# Mutating a minibinder against a 4-vinyl reductase 4VR domain-containing protein

The target is a 4-vinyl reductase 4VR domain-containing protein.

Target sequence: MNHQERKVKGTFLIALAMIINHRKDIDWAGQSELTEQDLKRIKERILASAWYELDFFERMGDAVYKLVGGARPEGAYEFGEGIMWRILSDVYKSSLLKGNPQEALTRFSQLYHGIFFNTGKAEFQPTDSGGIFTIADPYGIPTQESFGYMIKSLLAKIVRENQGKNVQVVCEQEDKFKTEKLNSISYQISWE

Starting minibinder: NVDDLTEEEIEALREEVEKNGGDGDAFMGKVFDQAFKIIDKMMKKAIKKEGIDPDKDLDKKLEVFEQILQQVFDKLREILEEWEAKQ

Predicted complex (target, then binder):
């Protein structure tokens, strides 16, 4: 599979598209990697059930992270646990609301390849009171900085919504998000 | 097909935009919160009405979600444009 064959489900693009369409005060073409053709597609229509080029998702995610989220982890956290969680829970409720954090995290990992992306994979390895959640893609993690932080917040949110208390998610690779191409990111998750 | 937005739901969007359309929140928090409340309600109604199996019918759920999301956010965009024109 080459880079241009990597795809993402439109579900991940819709919230980004709505933010971009709303923030007309931002010079998207001049201050981001979004092309005029990208902006035309975003303005016209993004379909939740369609597959889109991963590069398009990466340009959208990077633009929103930098220009709306302030290029800070907190912006990605707010997007992930707020907007993205609402979208994912509306569609995948039976997989993501199990009343058990380990089961929900396992189900979330199972949605990654084939439902969210046609590339990469995720897995969850449970431990006594937590586990290790890993995302991996031999062609690199898409938009690794913003996506890496967004996934961190989503994992915490999934645990909280499934009766886990005092959740902590630790990623020791965060210092590498800006400096190295990562083919995997692992999160150590624990709750009370 | 899913039911259309009700006049009451449209008015709830207008009221939220009137209060918070110029909000400096990075992700339009309160406006999006109201939109997602309506989306959540419409999703629950559509799943029940169409007899969608939440465990087995993921493609149907996505199609319904797409229709609802587009309807709500097309209306929100229209309301925001009207609000901006008055500023």
């Amino acid at each position: 599979m080459n880079h241009q064959e990597r795809k993402v489900k439109g579900t991940f693009l819709i919230a980004l598209a709505m933010i971009i369409n709303h923030r007309k005060d931002i010079d998207w073409a001049g201050q981001s990697e979004l092309t005029e053709q990208d902006l035309k597609r975003i303005k016209e229509r993004i379909l939740a059930s369609a597959w889109y080029e991963l590069d398009f998702f990466e340009r959208m995610g990077d633009a929103v992270y930098k220009l709306v989220g302030g290029a800070r982890p907190e912006g990605a956290y707010e997007f992930g646990e707020g907007i993205m969680w609402r979208i994912l829970s509306d569609v995948y409720k039976s997989s993501l609301l199990k009343g058990n954090p380990q089961e929900a995290l396992t189900r979330f990992s199972q949605l990654y390849h084939g439902i969210f992306f046609n590339t990469g994979k995720a897995e969850f390895q449970p431990t006594d009171s937590g586990g290790i959640f890993t995302i991996a893609d031999p062609y690199g993690i898409p938009t690794q900085e913003s996506f890496g932080y967004m996934i961190k917040s989503l994992l915490a949110k999934i645990v909280r919504e499934n009766q886990g208390k005092n959740v902590q998610v630790v990623c020791e690779q965060e210092d590498k998000f800006k400096t190295e191409k990562l083919n995997s990111i692992s999160y150590q998750i624990s709750w009370e | 097909n899913v039911d259309d937005l009700t006049e009451e739901e449209i008015e709830a969007l207008r009221e939220e935009v009137e209060k918070n359309g110029g909000d400096g929140d990075a992700f339009m928090g309160k406006v999006f919160d109201q939109a997602f409340k309506i989306i959540d309600k419409m999703m629950k109604k559509a799943i029940k009405k169409e007899g969608i199996d939440p465990d087995k019918d993921l493609d149907k759920k996505l199609e319904v979600f797409e229709q609802i999301l587009q309807q709500v956010f097309d209306k929100l965009r229209e309301i925001l444009e009207e609000w901006e024109a008055k500023q």

Every structure and binding outcome here is predicted by computation, and none has been measured.

## F65Y

The predicted affinity conferred by F65Y roughly equals that of the parent sequence, here the starting minibinder. Phe65, in the binder's third helix, rests against target Ile87, Asp90 and Val91. Tyrosine keeps these contacts and adds a hydrogen bond to Asp90, which may do little more than replace bonds to water. Phenylalanine stays.

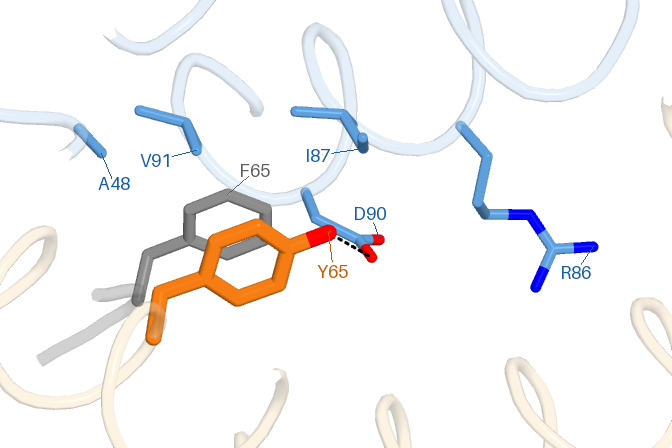
F65Y, with the old side chain in gray, the new one in orange, and target residues including Ile87, Asp90 and Val91 in blue. The close-ups each come from a single predicted structure, whose polar contacts are dashed; only those that persist from model to model count as bonds in the text.

## M28Q/I39M

The M28Q/I39M design seems, by prediction, to have lower affinity than the parent sequence. Binder Met28 sits in a loop against target His22, while Ile39, in the binder's second helix, only grazes target Asp90. The mutant cannot be placed reliably on the target and is dropped. Making position 28 polar may cost nonpolar contact, but either mutation could be responsible.

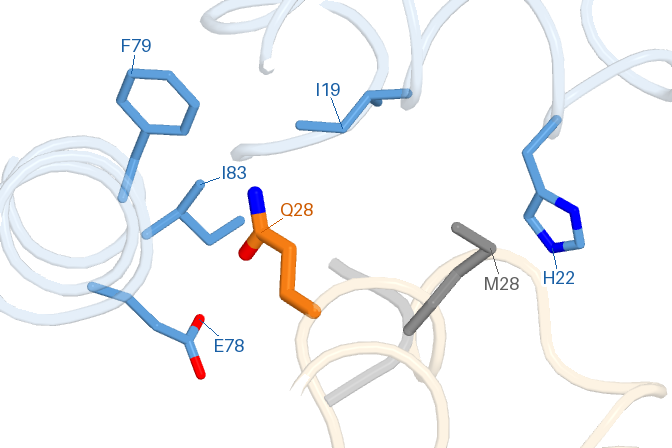
M28Q laid onto the parent's pose, with target Ile19, His22, Glu78, Phe79 and Ile83.

## F32Q/L58H

For F32Q/L58H, modelled binding deteriorates relative to the parent sequence. Phe32, in the binder's second helix, covers target Met18, Ile19 and Ile83, and Leu58, in its third, meets target Tyr92. Both replacements are more polar and probably suit these surfaces less well, though their effects cannot be separated. No convincing complex emerges, and the pair is discarded.

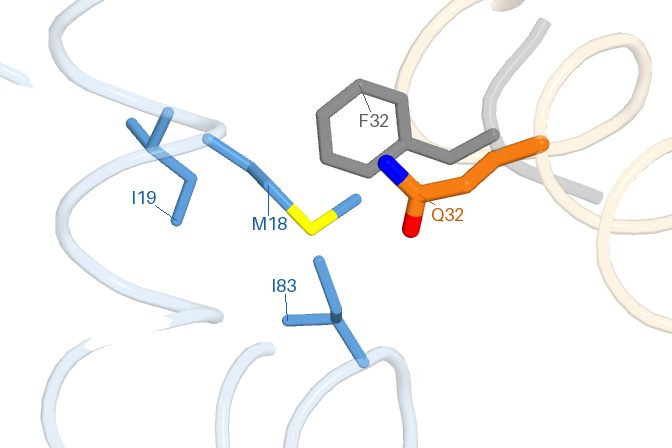
F32Q beside target Met18, Ile19 and Ile83.

## P54E

In a word, the predicted effect of P54E is neutral. Pro54, in the loop between the binder's second and third helices, makes a backbone hydrogen bond to target Ser94. Glutamate only brushes target Lys93 and Ser94, which suggests that this bond is dispensable. The parent sequence is unchanged.

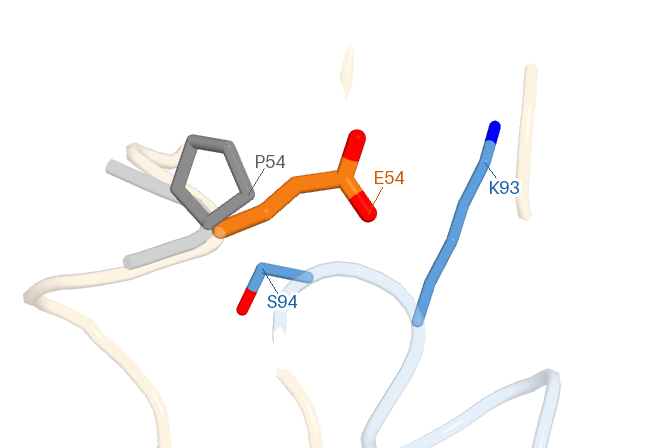
P54E near target Lys93 and Ser94.

## F27E/F73W

Here is the call for F27E/F73W: predicted binding is down. Phe27 reaches from a binder loop into a largely hydrophobic site formed by target Ile19, Val68, Gly75, Glu78, Phe79 and Ile83. Phe73, in the binder's third helix, lies against target Met18.

The mutant has no dependable bound pose and is set aside. Burying a negative charge near target Glu78 is a plausible cause, although the bulkier tryptophan could also interfere.

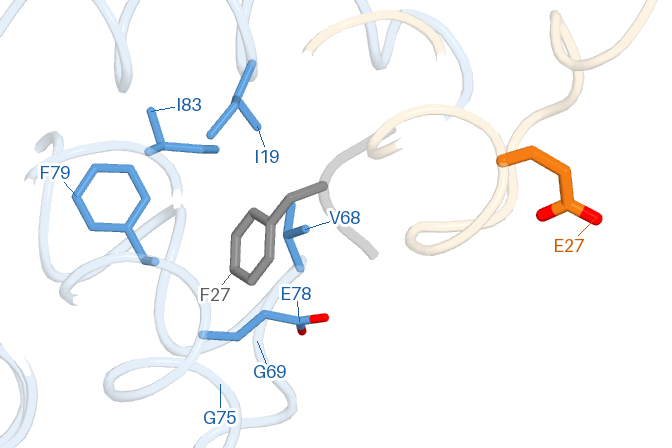
F27E laid onto the parent's pose, among target residues including Ile19, Val68, Glu78, Phe79 and Ile83.

## F32V

Introducing F32V is expected to lower binding to the target. Valine is still hydrophobic, but it is probably too short to span target Met18, Ile19 and Ile83 as the ring does, and its branched shape is less suited to a helix. The binder's placement becomes uncertain, so Phe32 stays. This also suggests that losing the ring could have been enough to hurt F32Q/L58H.

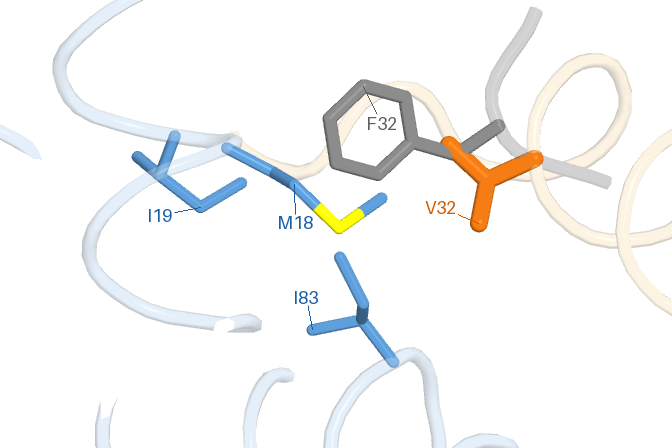
F32V with target Met18, Ile19 and Ile83.

## D33K

The computed affinity with D33K about matches that of the parent sequence. Asp33, in the binder's second helix, forms a salt bridge with target Arg86, whereas lysine finds no lasting partner. Binder Phe32 also loses touch with target Ile83. Since even a charge reversal is tolerated, the bridge appears to contribute little. The mutation is not kept.

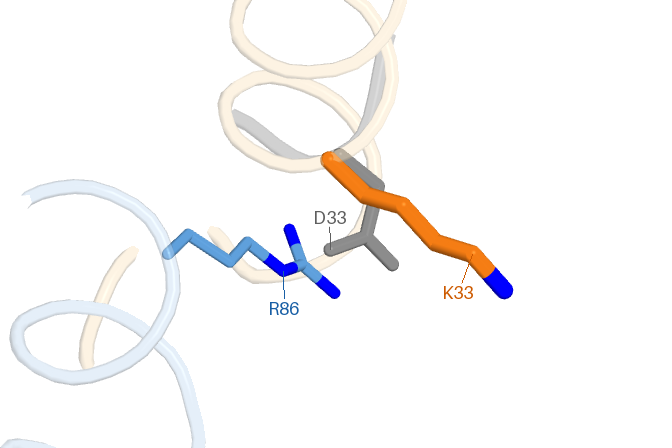
D33K and target Arg86.

## L69F

The L69F design's predicted affinity appears higher than that of the parent sequence. Both leucine and phenylalanine at this third-helix position contact target Ile14. Nearby, binder Phe65 now reaches Ile14 too, while binder Glu66 loses contact with target Ala48. The larger ring plausibly fills this hydrophobic patch more completely. L69F joins the parent sequence.

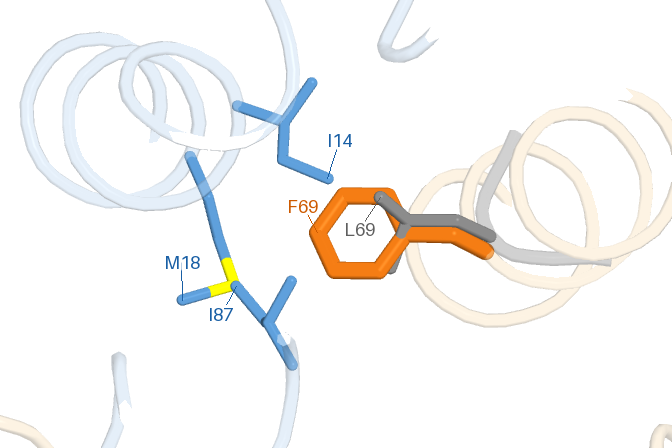
L69F with target Ile14, Met18 and Ile87.

## A26S

With A26S, predicted binding persists essentially unchanged. Ala26, in a binder loop, lightly touches target Arg23 and Val68, and serine makes similarly faint contact with target Glu78. Binder Phe32 picks up target His22, but the new hydroxyl gains no hydrogen bond to the target. Alanine is retained.

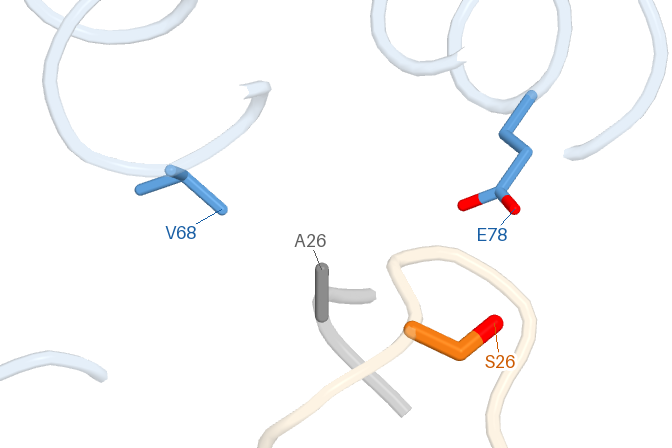
A26S near target Val68 and Glu78.

## D40E/P54E

If I had to sum up the prediction for D40E/P54E in a word, it'd be better. Position 40, in the binder's second helix, remains close to the like-charged target Asp90, and binder position 54 keeps its backbone hydrogen bond to target Ser94. These contacts do not explain the gain.

P54E alone is neutral in the starting sequence, which hints at a role for the longer Glu40, but D40E is not tested separately. Both mutations are carried forward.

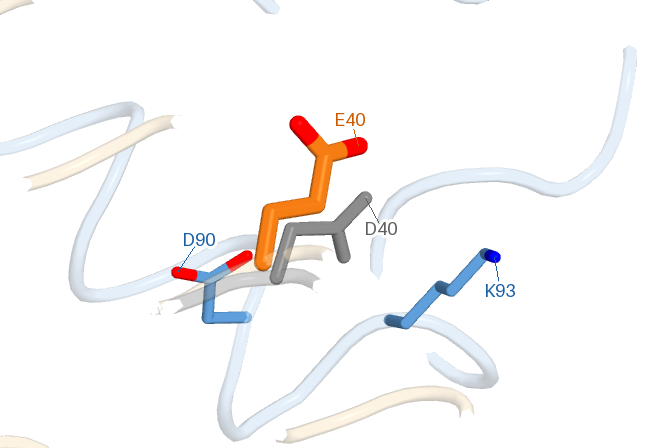
D40E beside target Asp90 and Lys93.

## N1G

The call for N1G is that modelled binding is flat. Neither asparagine nor glycine at the binder's N-terminus engages the target consistently. A contact appears between binder Ala26 and target Val68 without evident benefit, and the parent sequence stands.

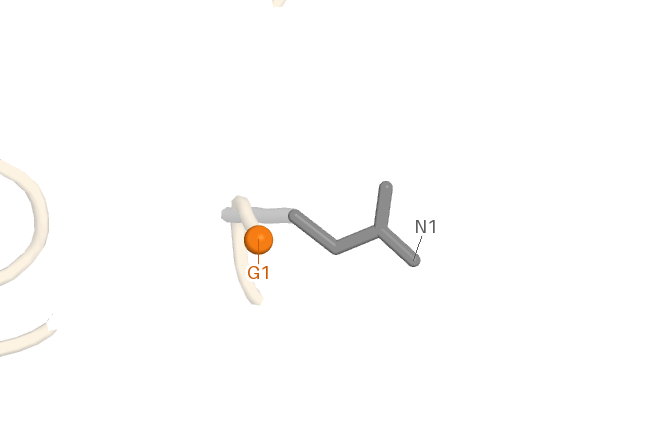
N1G, with no target residue close enough to draw.

## K61V

Introducing K61V is predicted to raise binding to the target. Lys61, in the binder's third helix, donates a hydrogen bond to the backbone of target Val91, while valine makes nonpolar contact with that residue. A compact, uncharged side chain may be cheaper to bury here than a flexible, charged one.

Wider shifts could also matter. Binder Gly21 gains a backbone hydrogen bond to target His22, and binder Met28 and Phe32 reach target Ile19 and Ala15, respectively. Some third-helix contacts disappear, including that between binder Phe65 and target Ile14. K61V enters the parent sequence.

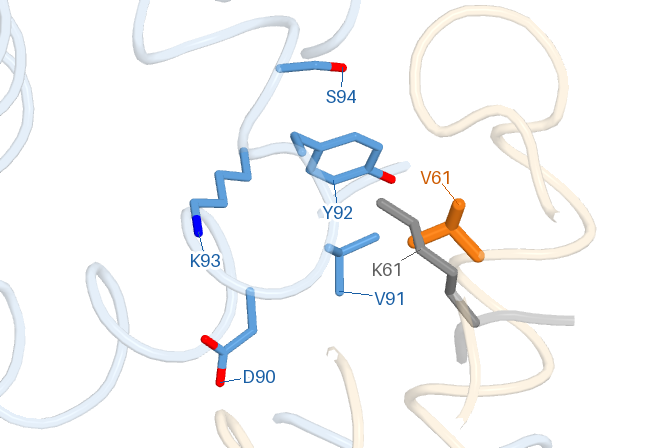
K61V alongside the target stretch from Asp90 to Ser94, including Val91.

## L62A

The affinity expected from L62A is about equal to that of the parent sequence. Leu62, in the binder's third helix, leans on target Val91, whereas alanine only skims Val91 and Tyr92. Perhaps the binder's neighbouring Val61 and Phe65 already cover this spot well enough. Leucine remains.

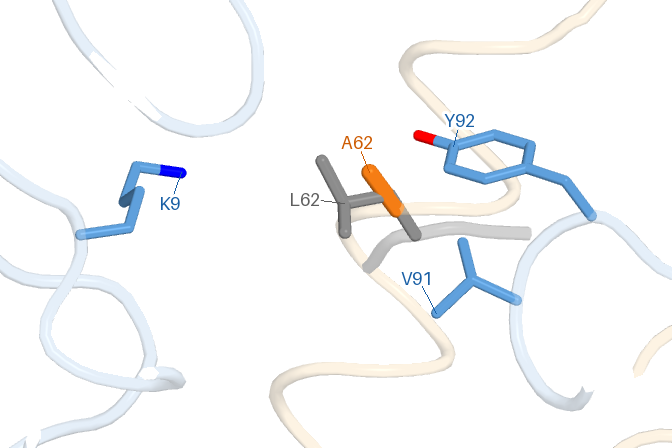
L62A with target Lys9, Val91 and Tyr92.

## K44E/I79V

Seemingly, the K44E/I79V design has much the same computed affinity as the parent sequence. Lys44, in the binder's second helix, lies near the positive charge of target Lys93. Glutamate removes that pairing but hardly reaches Lys93, which may be why it brings no benefit. Binder position 79, in the third helix, has no regular target partner with either side chain. Neither mutation is adopted.

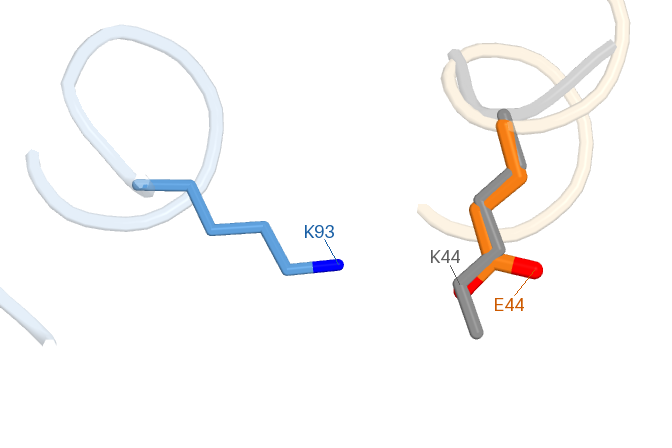
K44E near target Lys93.

## V17I

For V17I, predicted binding holds steady. Neither valine nor isoleucine at this position in the binder's first helix makes sustained contact with the target. Elsewhere, binder Leu80 gains target His22, while binder Phe27 and Gln70 lose target Phe79 and Ala48, respectively. The parent sequence keeps valine.

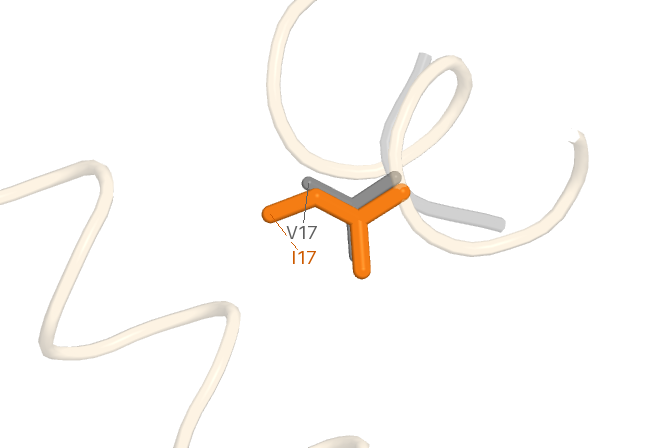
V17I, with no target residue near enough to show.

## E63K

One word covers the prediction for E63K: neutral. Although position 63 belongs to the binder's third helix, which supplies much of the interface, neither glutamate nor lysine holds on to a target residue. That probably explains the indifference to charge. Glutamate stays.

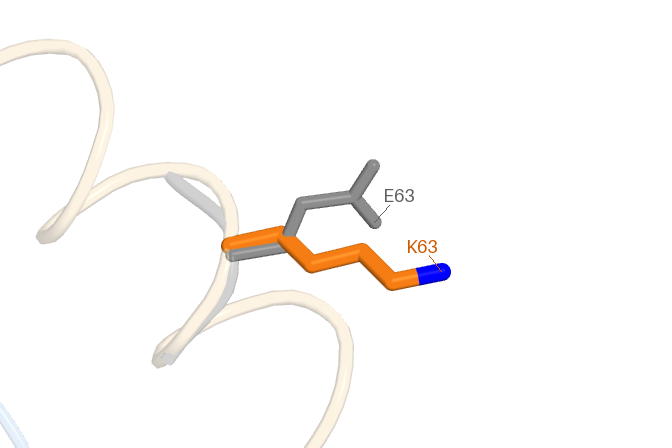
E63K, with no target residue within drawing distance.

## G21A/E50M

The call for G21A/E50M is that expected binding is level. The hydrogen bond from binder loop position 21 to target His22 uses the backbone and survives the change to alanine. Position 50, in the binder's second helix, stays out of regular contact. Binder Phe27 trades target Val64 and Val68 for His22, with no apparent net effect. The pair is not carried forward.

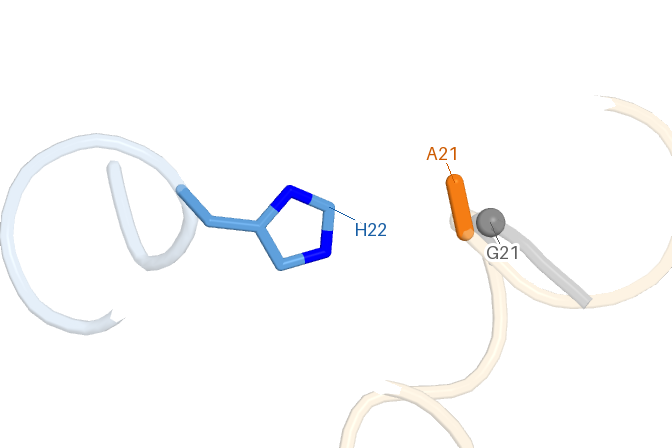
G21A beside target His22.

## The final design: D40E/P54E/K61V/L69F

The best design overall carries D40E/P54E/K61V/L69F. It is predicted to bind far better than the starting minibinder, and its interface is modelled with confidence.

Final sequence: NVDDLTEEEIEALREEVEKNGGDGDAFMGKVFDQAFKIIEKMMKKAIKKEGIDEDKDLDKVLEVFEQIFQQVFDKLREILEEWEAKQ

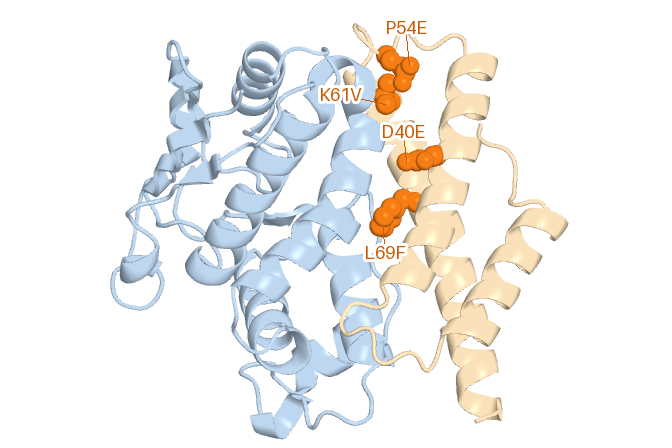
The final complex, with the target in pale blue, the binder in pale orange, and the side chains of D40E/P54E/K61V/L69F as orange spheres.

## What this target wants from a binder

The predictions favor an interface built around aromatic rings. Binder Phe27 sits among target Ile19, Val64, Val68 and Phe79, binder Phe32 spans target Ala15, Met18, Ile19 and Ile83, and binder Phe36 covers target Ile83 and Ile87. From the binder's third helix, Phe65, Phe69 and Phe73 extend this surface across target Thr11, Ile14, Met18, Ile87 and Val91. Phenylalanine is preferred to leucine at position 69, and valine to lysine at position 61, opposite target Val91. Position 65 also accepts tyrosine.

Polar contacts surround this core. The predictions favor glutamates at binder positions 40 and 54 together, and in the final model Glu40 forms a salt bridge with target Arg86, though its individual contribution is unknown. Charge reversals at binder positions 33, 44 and 63 appear in designs with little change in predicted binding, as does shortening Leu62.

The clearest thing to avoid is shrinking Phe32. Polar replacements for binder Phe27, Met28 or Leu58 also look risky, although each is tested only alongside another mutation. Overall, the predictions favor keeping the target's hydrophobic surface well covered over adding an isolated hydrogen bond.